Mutations on a minibinder for an Asp23/Gls24 family protein: trial by trial

The target is an Asp23/Gls24 family envelope stress response protein from Candidatus Hakubella thermalkaliphila.

Target sequence: MISIKNEYGEIRISEEAIADIASCTAMQCYGVVGLAGRTFPKGIPDFLKKSLKKGVLVSQREDDSYDLDLYVVIEYGTRLAEVARNLCEQVRYQVESMTGARVGHVEVHVQRLKMDK

Starting binder sequence: SILLMERFYEINGMPKKIEVEKKDGKKYVKVFINESDDYIELIAPEKIPSETLIEFMKNFLENNQ

Predicted complex (target, then binder):
């Protein structure tokens, strides 16, 4: 949860909203055709399950920075390393600029490659 | 809580739903980022006009680009 004070009161940004920003950004990146959700092992806190269903895991560290893990489907025939690098850069930029969050790690997990459809 | 308005506003070239609710002397300006139920919200005293709070939130989201 991010809280930003201002002249009228405060802006609150949940980890779920961060996941939405990351997910929306990823879907706009070249070579990304989707985000993959997964079922989870027993013991995953309920608040993390919602973010993982979006294909984005948002984790807050002890120093209040955020780690982002993206679970994506990439288009077959693209330069995978370049797609992943651009995706990480754009997600970090958009999350930091829209929320003021300090982003630690952005990691991309390619779940599968998809032919043109 | 009381829903005061629900409208779509263009933020960074994309339509976003904004809802304003009143509860317990406060206004909650909720901006929905995606098609999910999740939002970024501004919490402010109810005395501040809704239009003022909406413009503040819109500028906040656009100026952080």
């Amino acid at each position: 949860m991010i809280s930003i004070k201002n002249e009228y009161g405060e802006i609150r940004i949940s980890e779920e909203a961060i996941a939405d920003i990351a997910s929306c950004t990823a879907m706009q990146c070249y070579g990304v055709v989707g985000l993959a959700g997964r079922t989870f092992p027993k013991g995953i806190p309920d608040f993390l399950k919602k973010s993982l269903k979006k294909g984005v895991l948002v984790s807050q560290r002890e120093d209040d920075s955020y780690d982002l893990d993206l679970y994506v489907v990439i288009e077959y025939g693209t330069r995978l390393a370049e797609v992943a690098r651009n995706l990480c850069e754009q997600v970090r930029y958009q999350v930091e600029s829209m929320t003021g969050a300090r982003v630690g790690h952005v990691e991309v997990h390619v779940q599968r490659l998809k032919m043109d459809k | 809580s009381i829903l005061l308005m629900e409208r779509f506003y263009e933020i960074n070239g994309m339509p976003k739903k904004i809802e304003v609710e009143k509860k317990d002397g406060k206004k909650y300006v909720k901006v929905f980022i995606n098609e999910s139920d999740d939002y970024i919200e501004l919490i402010a005293p109810e005395k501040i006009p809704s239009e003022t709070l909406i413009e503040f939130m819109k500028n906040f989201l656009e100026n952080n680009q």

All structures and binding effects described here are computed inferences; none has been observed in an experiment.

Trial 1. The starting design is the first incumbent, and two of its residues change together: M14L in strand 2 and N63G in the loop after the helix. Neither M14 nor N63 makes a steady contact with the target. Can changing two such quiet positions alter predicted binding? Result: yes, the pair is predicted to boost binding, and both mutations are carried forward in a new incumbent. L14 now rests against the target's Q28, while G63 makes only light contact with the target's S97. Nearby in the binder's helix, F60 gains contact with the target's I13, and L61 with its M98. The added hydrophobic contact may help, but the trial cannot divide the credit between the two mutations.

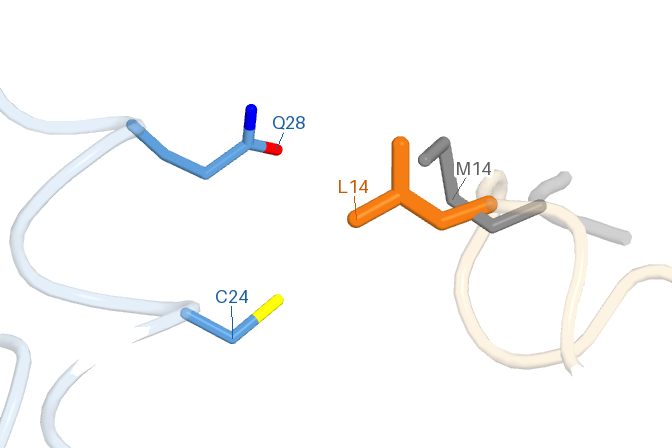
Close-up of M14L, with the old side chain gray, the new one orange and the target's residues, C24 and Q28, blue. Here and below, any dashes link polar atoms that lie close in one sampled model; the description keeps to bonds found in a majority of the models.

Trial 2. Next come N12R, in the loop before strand 2, and I54V, in the helix. N12 lightly touches the target's Q94 and M98; I54 has no steady contact with the target. What happens when a long, positively charged side chain replaces the short N12 while I54 is trimmed? Result: predicted binding is weaker, so the incumbent stays. R12 forms a hydrogen bond to the target's Q94 and lies against its M98, and V54 remains without a steady contact. Elsewhere, the binder's L61 loses its contact with M98. R12's own contacts look favorable, so they do not explain the drop, and the trial does not show which mutation is responsible.

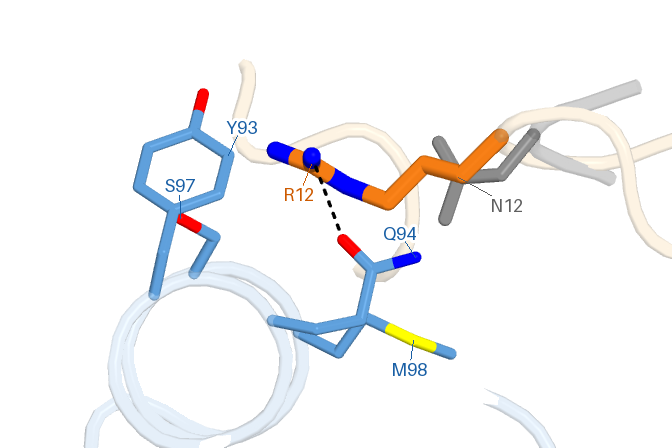
Close-up of N12R beside the target's Y93, Q94, S97 and M98.

Trial 3. Three mutations arrive together: I48M, in the loop before the helix, and F56H and F60W, both in the helix. I48 sits against the target's Y8, F56 against its N6 and Y8, and F60 against its I4, I11 and I13. Would different side chains serve these hydrophobic contacts better? Result: the trio ranks much lower, and the incumbent stays. The binder shifts on the target. M48 keeps Y8; H56 keeps Y8 and hydrogen-bonds to N6; W60 touches I4, I11 and G100 and hydrogen-bonds to the backbone of T99, but loses I13. Farther away, the binder's I33 and N34 lose contact with the target's D20, and N34 loses a hydrogen bond to its S23. A likely factor is size: tryptophan is bulkier than phenylalanine and may not fit without moving the binder.

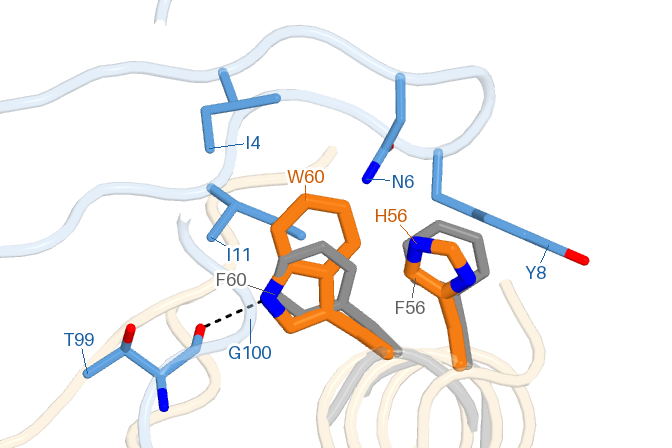
Close-up of F60W and F56H, with the old binder laid onto the new pose, beside the target's I4, N6, Y8, I11, T99 and G100.

Trial 4. Positions 48 and 60 change again, this time as I48V and F60Q. In the incumbent, I48 touches the target's Y8, while F60 lies among its I4, I11 and I13. Can a polar side chain stand in for the aromatic ring? Result: the pair is inferior by the score, and the incumbent stays. V48 still meets Y8, but Q60 retains only I11 of the three isoleucines. The polar glutamine probably suits this hydrophobic surface less well than phenylalanine, though I48V was tested alongside it.

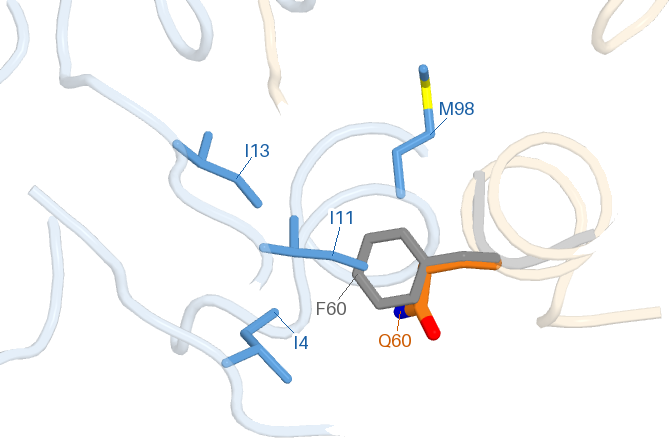
Close-up of F60Q beside the target's I4, I11, I13 and M98.

Trial 5. A44V, in strand 4, is paired with L61Y, in the helix. A44 makes a small contact with the target's Y8, and L61 lies against its M98. Is there room for larger side chains at both places? Result: predicted affinity decreases sharply, and the incumbent stays. The model gives no reliable placement for this variant, so there are no new contacts to interpret. Both replacements are bulkier than the originals, so crowding is possible, but the prediction cannot confirm it or say which mutation matters more.

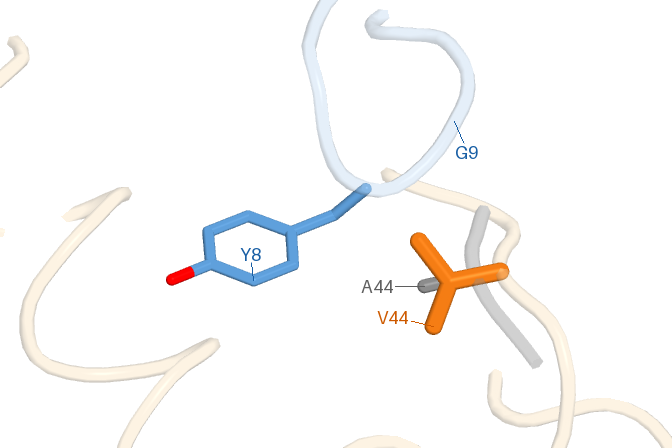
Close-up of A44V, with the variant laid onto the earlier design's pose, beside the target's Y8 and G9.

Trial 6. The next set is D38S, in the loop before strand 4, with F56M and F60Y in the helix. D38 touches the target's E16, forms salt bridges with its K50 and K54, and lies close to its like-charged D20. F56 meets the target's N6 and Y8, and F60 its I4, I11 and I13. What if the charge goes and both phenylalanines are replaced? Result: the set is predicted to diminish binding by a wide margin, and the incumbent stays. S38 hydrogen-bonds to D20 and touches A17, but the salt bridges are gone. M56 keeps N6 and Y8. Y60 hydrogen-bonds to the backbone of T99 and keeps I4 and I11, but not I13. The binder's N34 also loses D20 and S23, and its A44 loses Y8. Tyrosine's added polarity may be a poor match for the isoleucines, but three changes are mixed here.

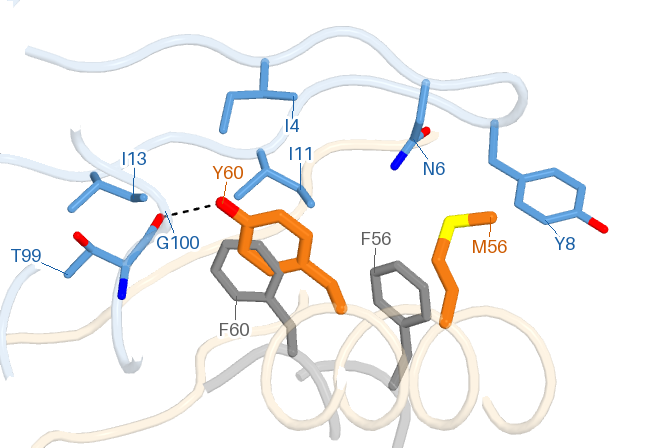
Close-up of F60Y and F56M beside the target's I4, N6, Y8, I11, I13, T99 and G100.

Trial 7. Three modest trims are combined: L14I in strand 2, S36A in a loop and I40V in strand 4. L14 touches the target's Q28, S36 hydrogen-bonds to its D20, and I40 rests against its I13. Are such small differences tolerated? Result: the variant ranks far below the incumbent, which stays. The binder shifts. I14 has no steady contact, A36 only grazes D20, and V40 touches T99 as well as I13. The binder's I33 and N34 also lose D20, and N34 loses its hydrogen bond to S23. Alanine's side chain cannot hydrogen-bond to D20 as serine's does, which may contribute, but the trial does not isolate it.

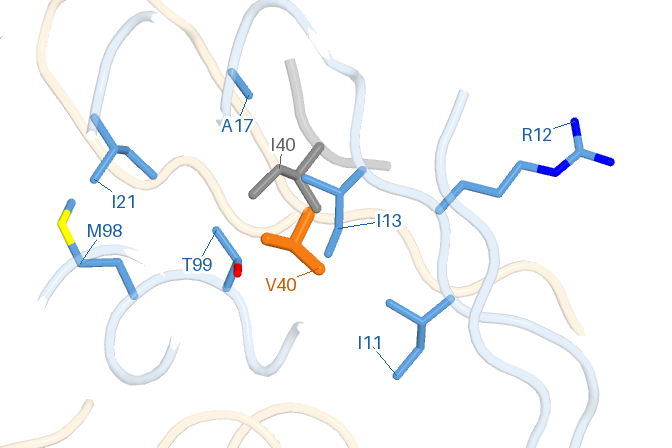
Close-up of I40V beside the target's I11, R12, I13, A17, I21, M98 and T99.

Trial 8. Position 12 changes again, now as N12W, together with Y39T in the loop before strand 4. N12 lightly touches the target's Q94 and M98, while Y39 lightly touches its S14 and A17. Does a large aromatic side chain find a better hold? Result: predicted binding is much weaker, and the incumbent stays. W12 does gain contact, lying against the target's T25, Q28 and Q94, and T39 lightly touches R12, I13, S14 and A17. Meanwhile the binder's N34 loses D20 and S23, and its S36 loses the hydrogen bond to D20. The new aromatic contact may not repay those lost polar ones.

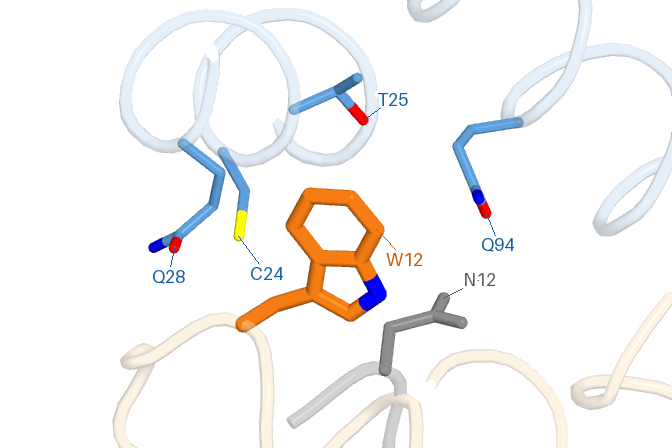
Close-up of N12W, with the old binder laid onto the new pose, beside the target's C24, T25, Q28 and Q94.

Trial 9. The mutations are N34R in a loop, I43R in strand 4 and I48V in the loop before the helix. N34 touches the target's D20 and hydrogen-bonds to its S23. I43 pairs backbone to backbone with the target's E10 and lies against its R12, and I48 touches its Y8. Can two added positive charges exploit the acidic residues nearby? Result: the set is far inferior by the score, and the incumbent stays. R34 keeps D20 and S23 and adds C24. R43 keeps the backbone pairing and gains a salt bridge with E10, but now sits near the like-charged R12 of the target. V48 still meets Y8, and the binder's S36 loses its hydrogen bond to D20. Repulsion between R43 and the target's R12 probably offsets some of the gain.

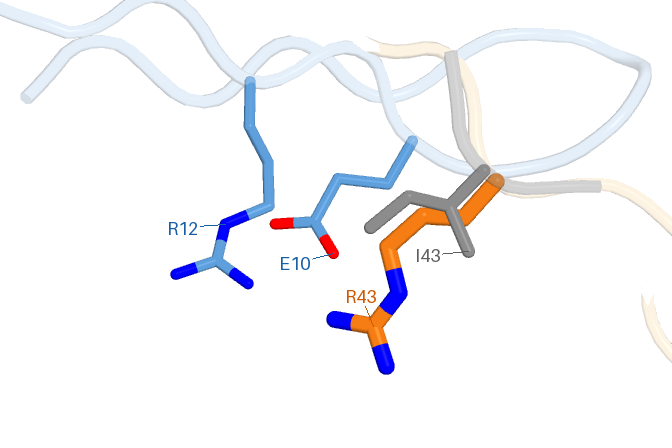
Close-up of I43R beside the target's E10 and R12.

Trial 10. Three hydrophobic residues are exchanged for other hydrophobic ones: I33L in strand 3, I48M in a loop and F56L in the helix. I33 lies against the target's D20 and I21, I48 against its Y8, and F56 against its N6 and Y8. Is keeping the hydrophobic character enough? Result: predicted affinity falls heavily, and the incumbent stays. No trustworthy pose emerges, so the new contacts are unknown. Shape may matter here as well as hydrophobicity, but the prediction offers no direct explanation.

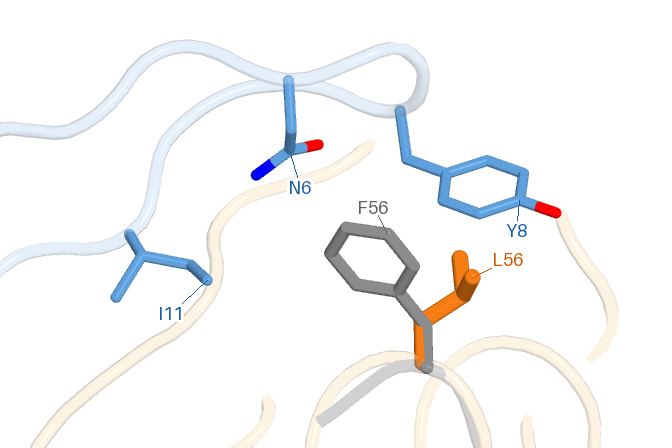
Close-up of F56L, with the variant laid onto the earlier design's pose, beside the target's N6, Y8 and I11.

Trial 11. L42H in strand 4 is combined with I48L in the loop and F60V in the helix. L42 touches the target's I11, I48 its Y8, and F60 its I4, I11 and I13. Could a histidine in the strand make up for a smaller side chain in the helix? Result: the combination ranks much lower, and the incumbent stays. H42 hydrogen-bonds to N6 and touches Y8, E10 and I11, and L48 keeps Y8. V60, however, reaches only I11, and the binder's A44 and T52 both lose Y8. Valine is smaller than phenylalanine, which likely accounts for the lost contacts at position 60.

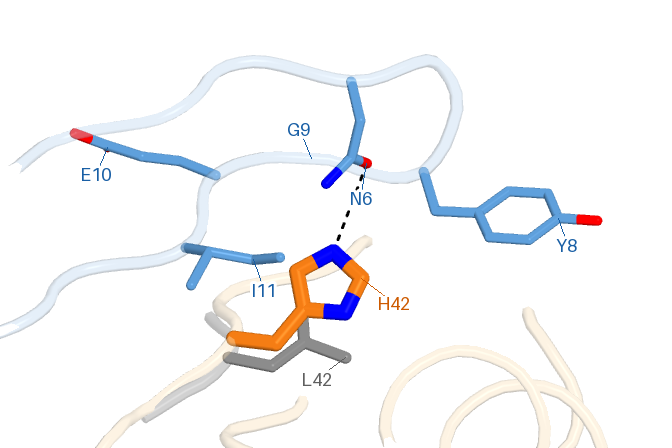
Close-up of L42H beside the target's N6, Y8, G9, E10 and I11.

Trial 12. Two hydrophobic residues become charged: L14K in strand 2 and I43E in strand 4. L14 touches the target's Q28; I43 pairs through its backbone with the target's E10 and lies against its R12. Does a negative charge beside R12 pay off? Result: the pair is predicted to diminish binding, and the incumbent stays. E43 keeps the backbone pairing and forms a salt bridge with R12, but it also faces the like-charged E10. K14 has only a faint contact with Q28. The repulsion from E10 may cancel much of the benefit of the salt bridge, while the loss of hydrophobic contact at position 14 could also count.

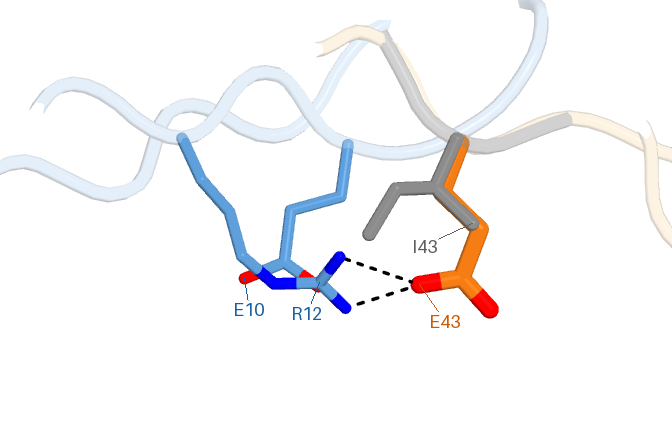
Close-up of I43E beside the target's E10 and R12.

Trial 13. Y39H, in the loop before strand 4, is joined by P45K at the end of that strand and L61F in the helix. Y39 lightly touches the target's S14 and A17, P45 lightly touches its Y8, and L61 lies against its M98. Will a larger ring against the methionine improve matters? Result: predicted binding is much weaker, and the incumbent stays. All three new residues keep the contacts of the old ones. The binder's N34 loses its hydrogen bond to S23, while its G13 and L14 gain contacts with Q28 and C24. These contacts do not explain so large a drop.

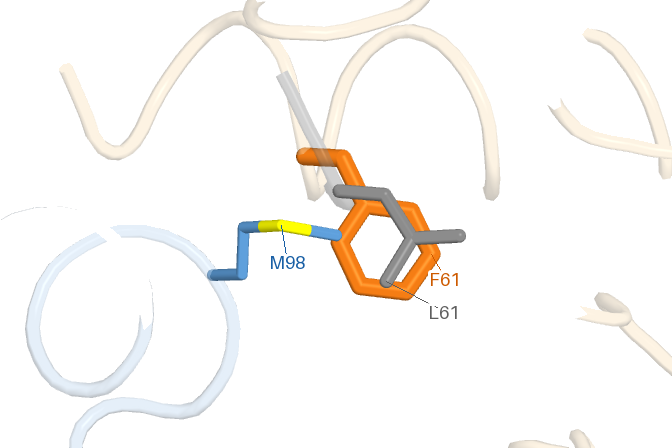
Close-up of L61F beside the target's M98.

Trial 14. The set is N12R in the loop before strand 2, K16V within that strand and D38N in the loop before strand 4. N12 lightly touches the target's Q94 and M98, and K16 its C24. D38 touches E16 and forms salt bridges with K50 and K54, but lies near the like-charged D20. Is it worth surrendering those salt bridges? Result: the trio ranks higher, and all three mutations are carried forward in a new incumbent. R12 hydrogen-bonds to the target's Y93 and Q94, adds a backbone hydrogen bond to Q94, and lies against S97 and M98. N38 keeps E16, while V16 has no steady contact. The binder's G13 gains a backbone hydrogen bond to Q28 and its L14 reaches I21 and C24, though N34 loses D20 and S23. Neutral N38 removes a repulsion with D20, which may help, but the gain belongs to the trio.

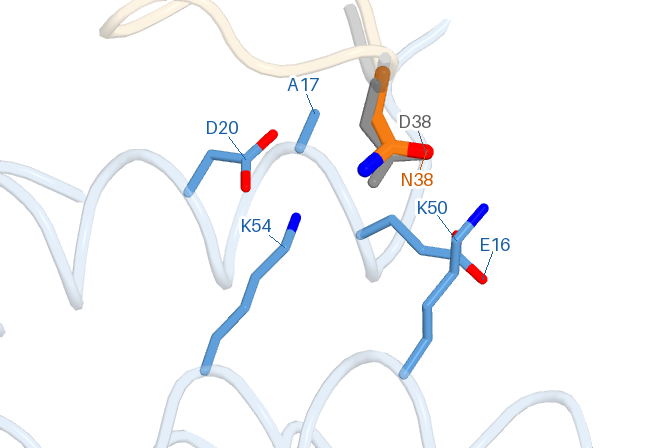
Close-up of D38N beside the target's E16, A17, D20, K50 and K54.

Trial 15. Two leucines become phenylalanines: L14F in strand 2 and L61F in the helix. L14 now lies against the target's I21, C24 and M98, and L61 also meets M98. Do larger rings strengthen this hydrophobic cluster? Result: the pair is inferior by the score, and the incumbent stays. F14 keeps its three partners and adds T25 and Q28, and F61 keeps M98. Yet the binder's R12 loses its backbone hydrogen bond to Q94, though it gains a hydrogen bond to S97, and its A44 loses Y8. The bulkier rings may disturb their surroundings, so that broader contact brings no net gain.

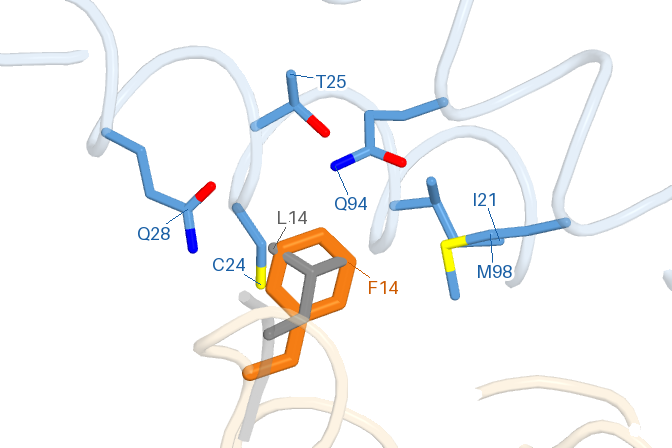
Close-up of L14F beside the target's I21, C24, T25, Q28, Q94 and M98.

Trial 16. G13E, in the loop before strand 2, is combined with Y39H in another loop and I40D in strand 4. G13 makes a backbone hydrogen bond to the target's Q28, Y39 lightly touches its R12, S14 and A17, and I40 rests against its I13. Can this region accept two acidic side chains? Result: predicted affinity drops steeply, and the incumbent stays. The complex cannot be placed with confidence, so no replacement contacts can be described. A charged aspartate is a likely mismatch for the hydrophobic I13, although the other two mutations may share the blame.

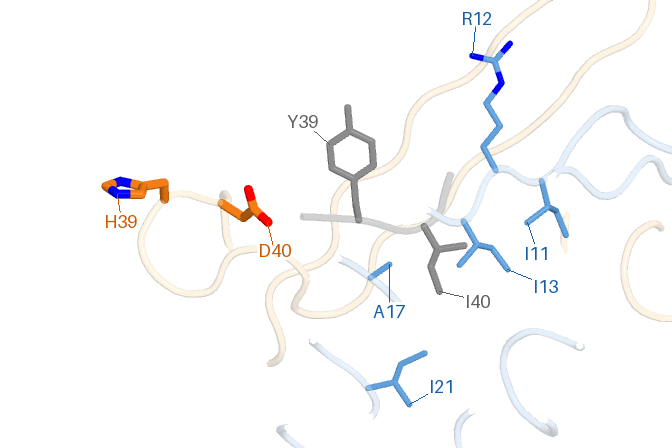
Close-up of I40D and Y39H, with the variant laid onto the earlier design's pose, beside the target's I11, R12, I13, A17 and I21.

Trial 17. L42V in strand 4 is paired with L53E in the helix. L42 lies against the target's I11, and L53 against its Y8. Does the interface notice a smaller residue at one place and a charged one at the other? Result: hardly, since the pair scores about level with the incumbent, which stays. V42 keeps I11 and adds G9, and E53 still touches Y8. Around them, the binder's A44 loses Y8 and F56 exchanges N6 for I11, while P45 gains Y8. These small gains and losses may roughly balance.

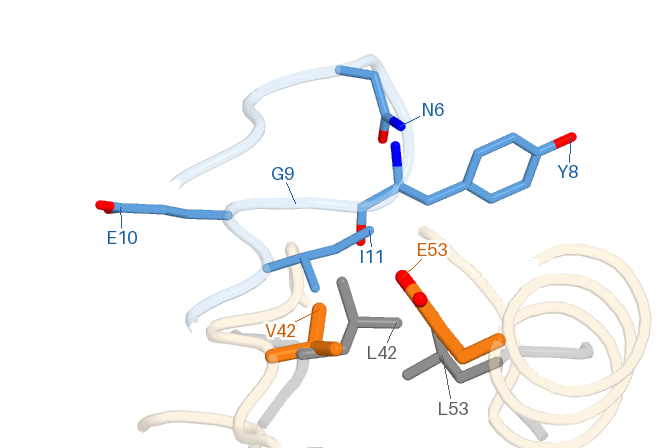
Close-up of L42V and L53E beside the target's N6, Y8, G9, E10 and I11.

The overall best is the design from trial 14, which carries M14L, N63G, N12R, K16V and D38N. It ranks far higher than the starting design, and its predicted interface is confident.

Final binder sequence: SILLMERFYEIRGLPVKIEVEKKDGKKYVKVFINESDNYIELIAPEKIPSETLIEFMKNFLEGNQ

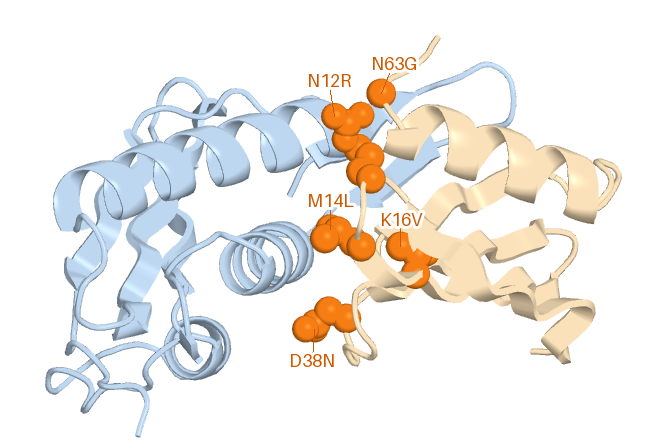
The whole final complex, with the target pale blue, the binder pale orange and the side chains that differ from the start shown as orange spheres.

What this target wants from a binder

The predictions favor a hydrophobic face on the binder, with polar contacts around it. In the helix, F60 lies against the target's I4, I11, I13 and T99. Tryptophan, glutamine, tyrosine and valine there all appear in weaker sets, so phenylalanine is the safest choice, though none was tested alone. F56 similarly serves N6 and Y8, and its histidine, methionine and leucine replacements also come only in weaker combinations.

In the strands, I40 and L42 meet the target's I13 and I11. Position 42 seems to accept valine, at least alongside L53E. Position 43 is better left as isoleucine: arginine meets the target's R12 and glutamate its E10, so either charge finds a like charge. At position 14, medium-sized, hydrophobic leucine is favored; isoleucine, lysine and phenylalanine all appear in weaker sets. L61 suits M98, while larger aromatic replacements have not helped.

Around the edge, R12 offers hydrogen bonds to the target's Y93 and Q94, but its value seems to depend on context, since it appears in both a weaker and a stronger set. Near the target's acidic E16 and D20, a neutral polar residue such as N38 looks preferable to aspartate, although serine there came in a much weaker set. S36 is worth keeping for its hydrogen bond to D20.

The main things to avoid are charge or added polarity against the isoleucines, extra bulk where the fit is already close, and the assumption that more contacts mean stronger predicted binding. Because the mutations were always tested in groups, these remain preferences to test one at a time.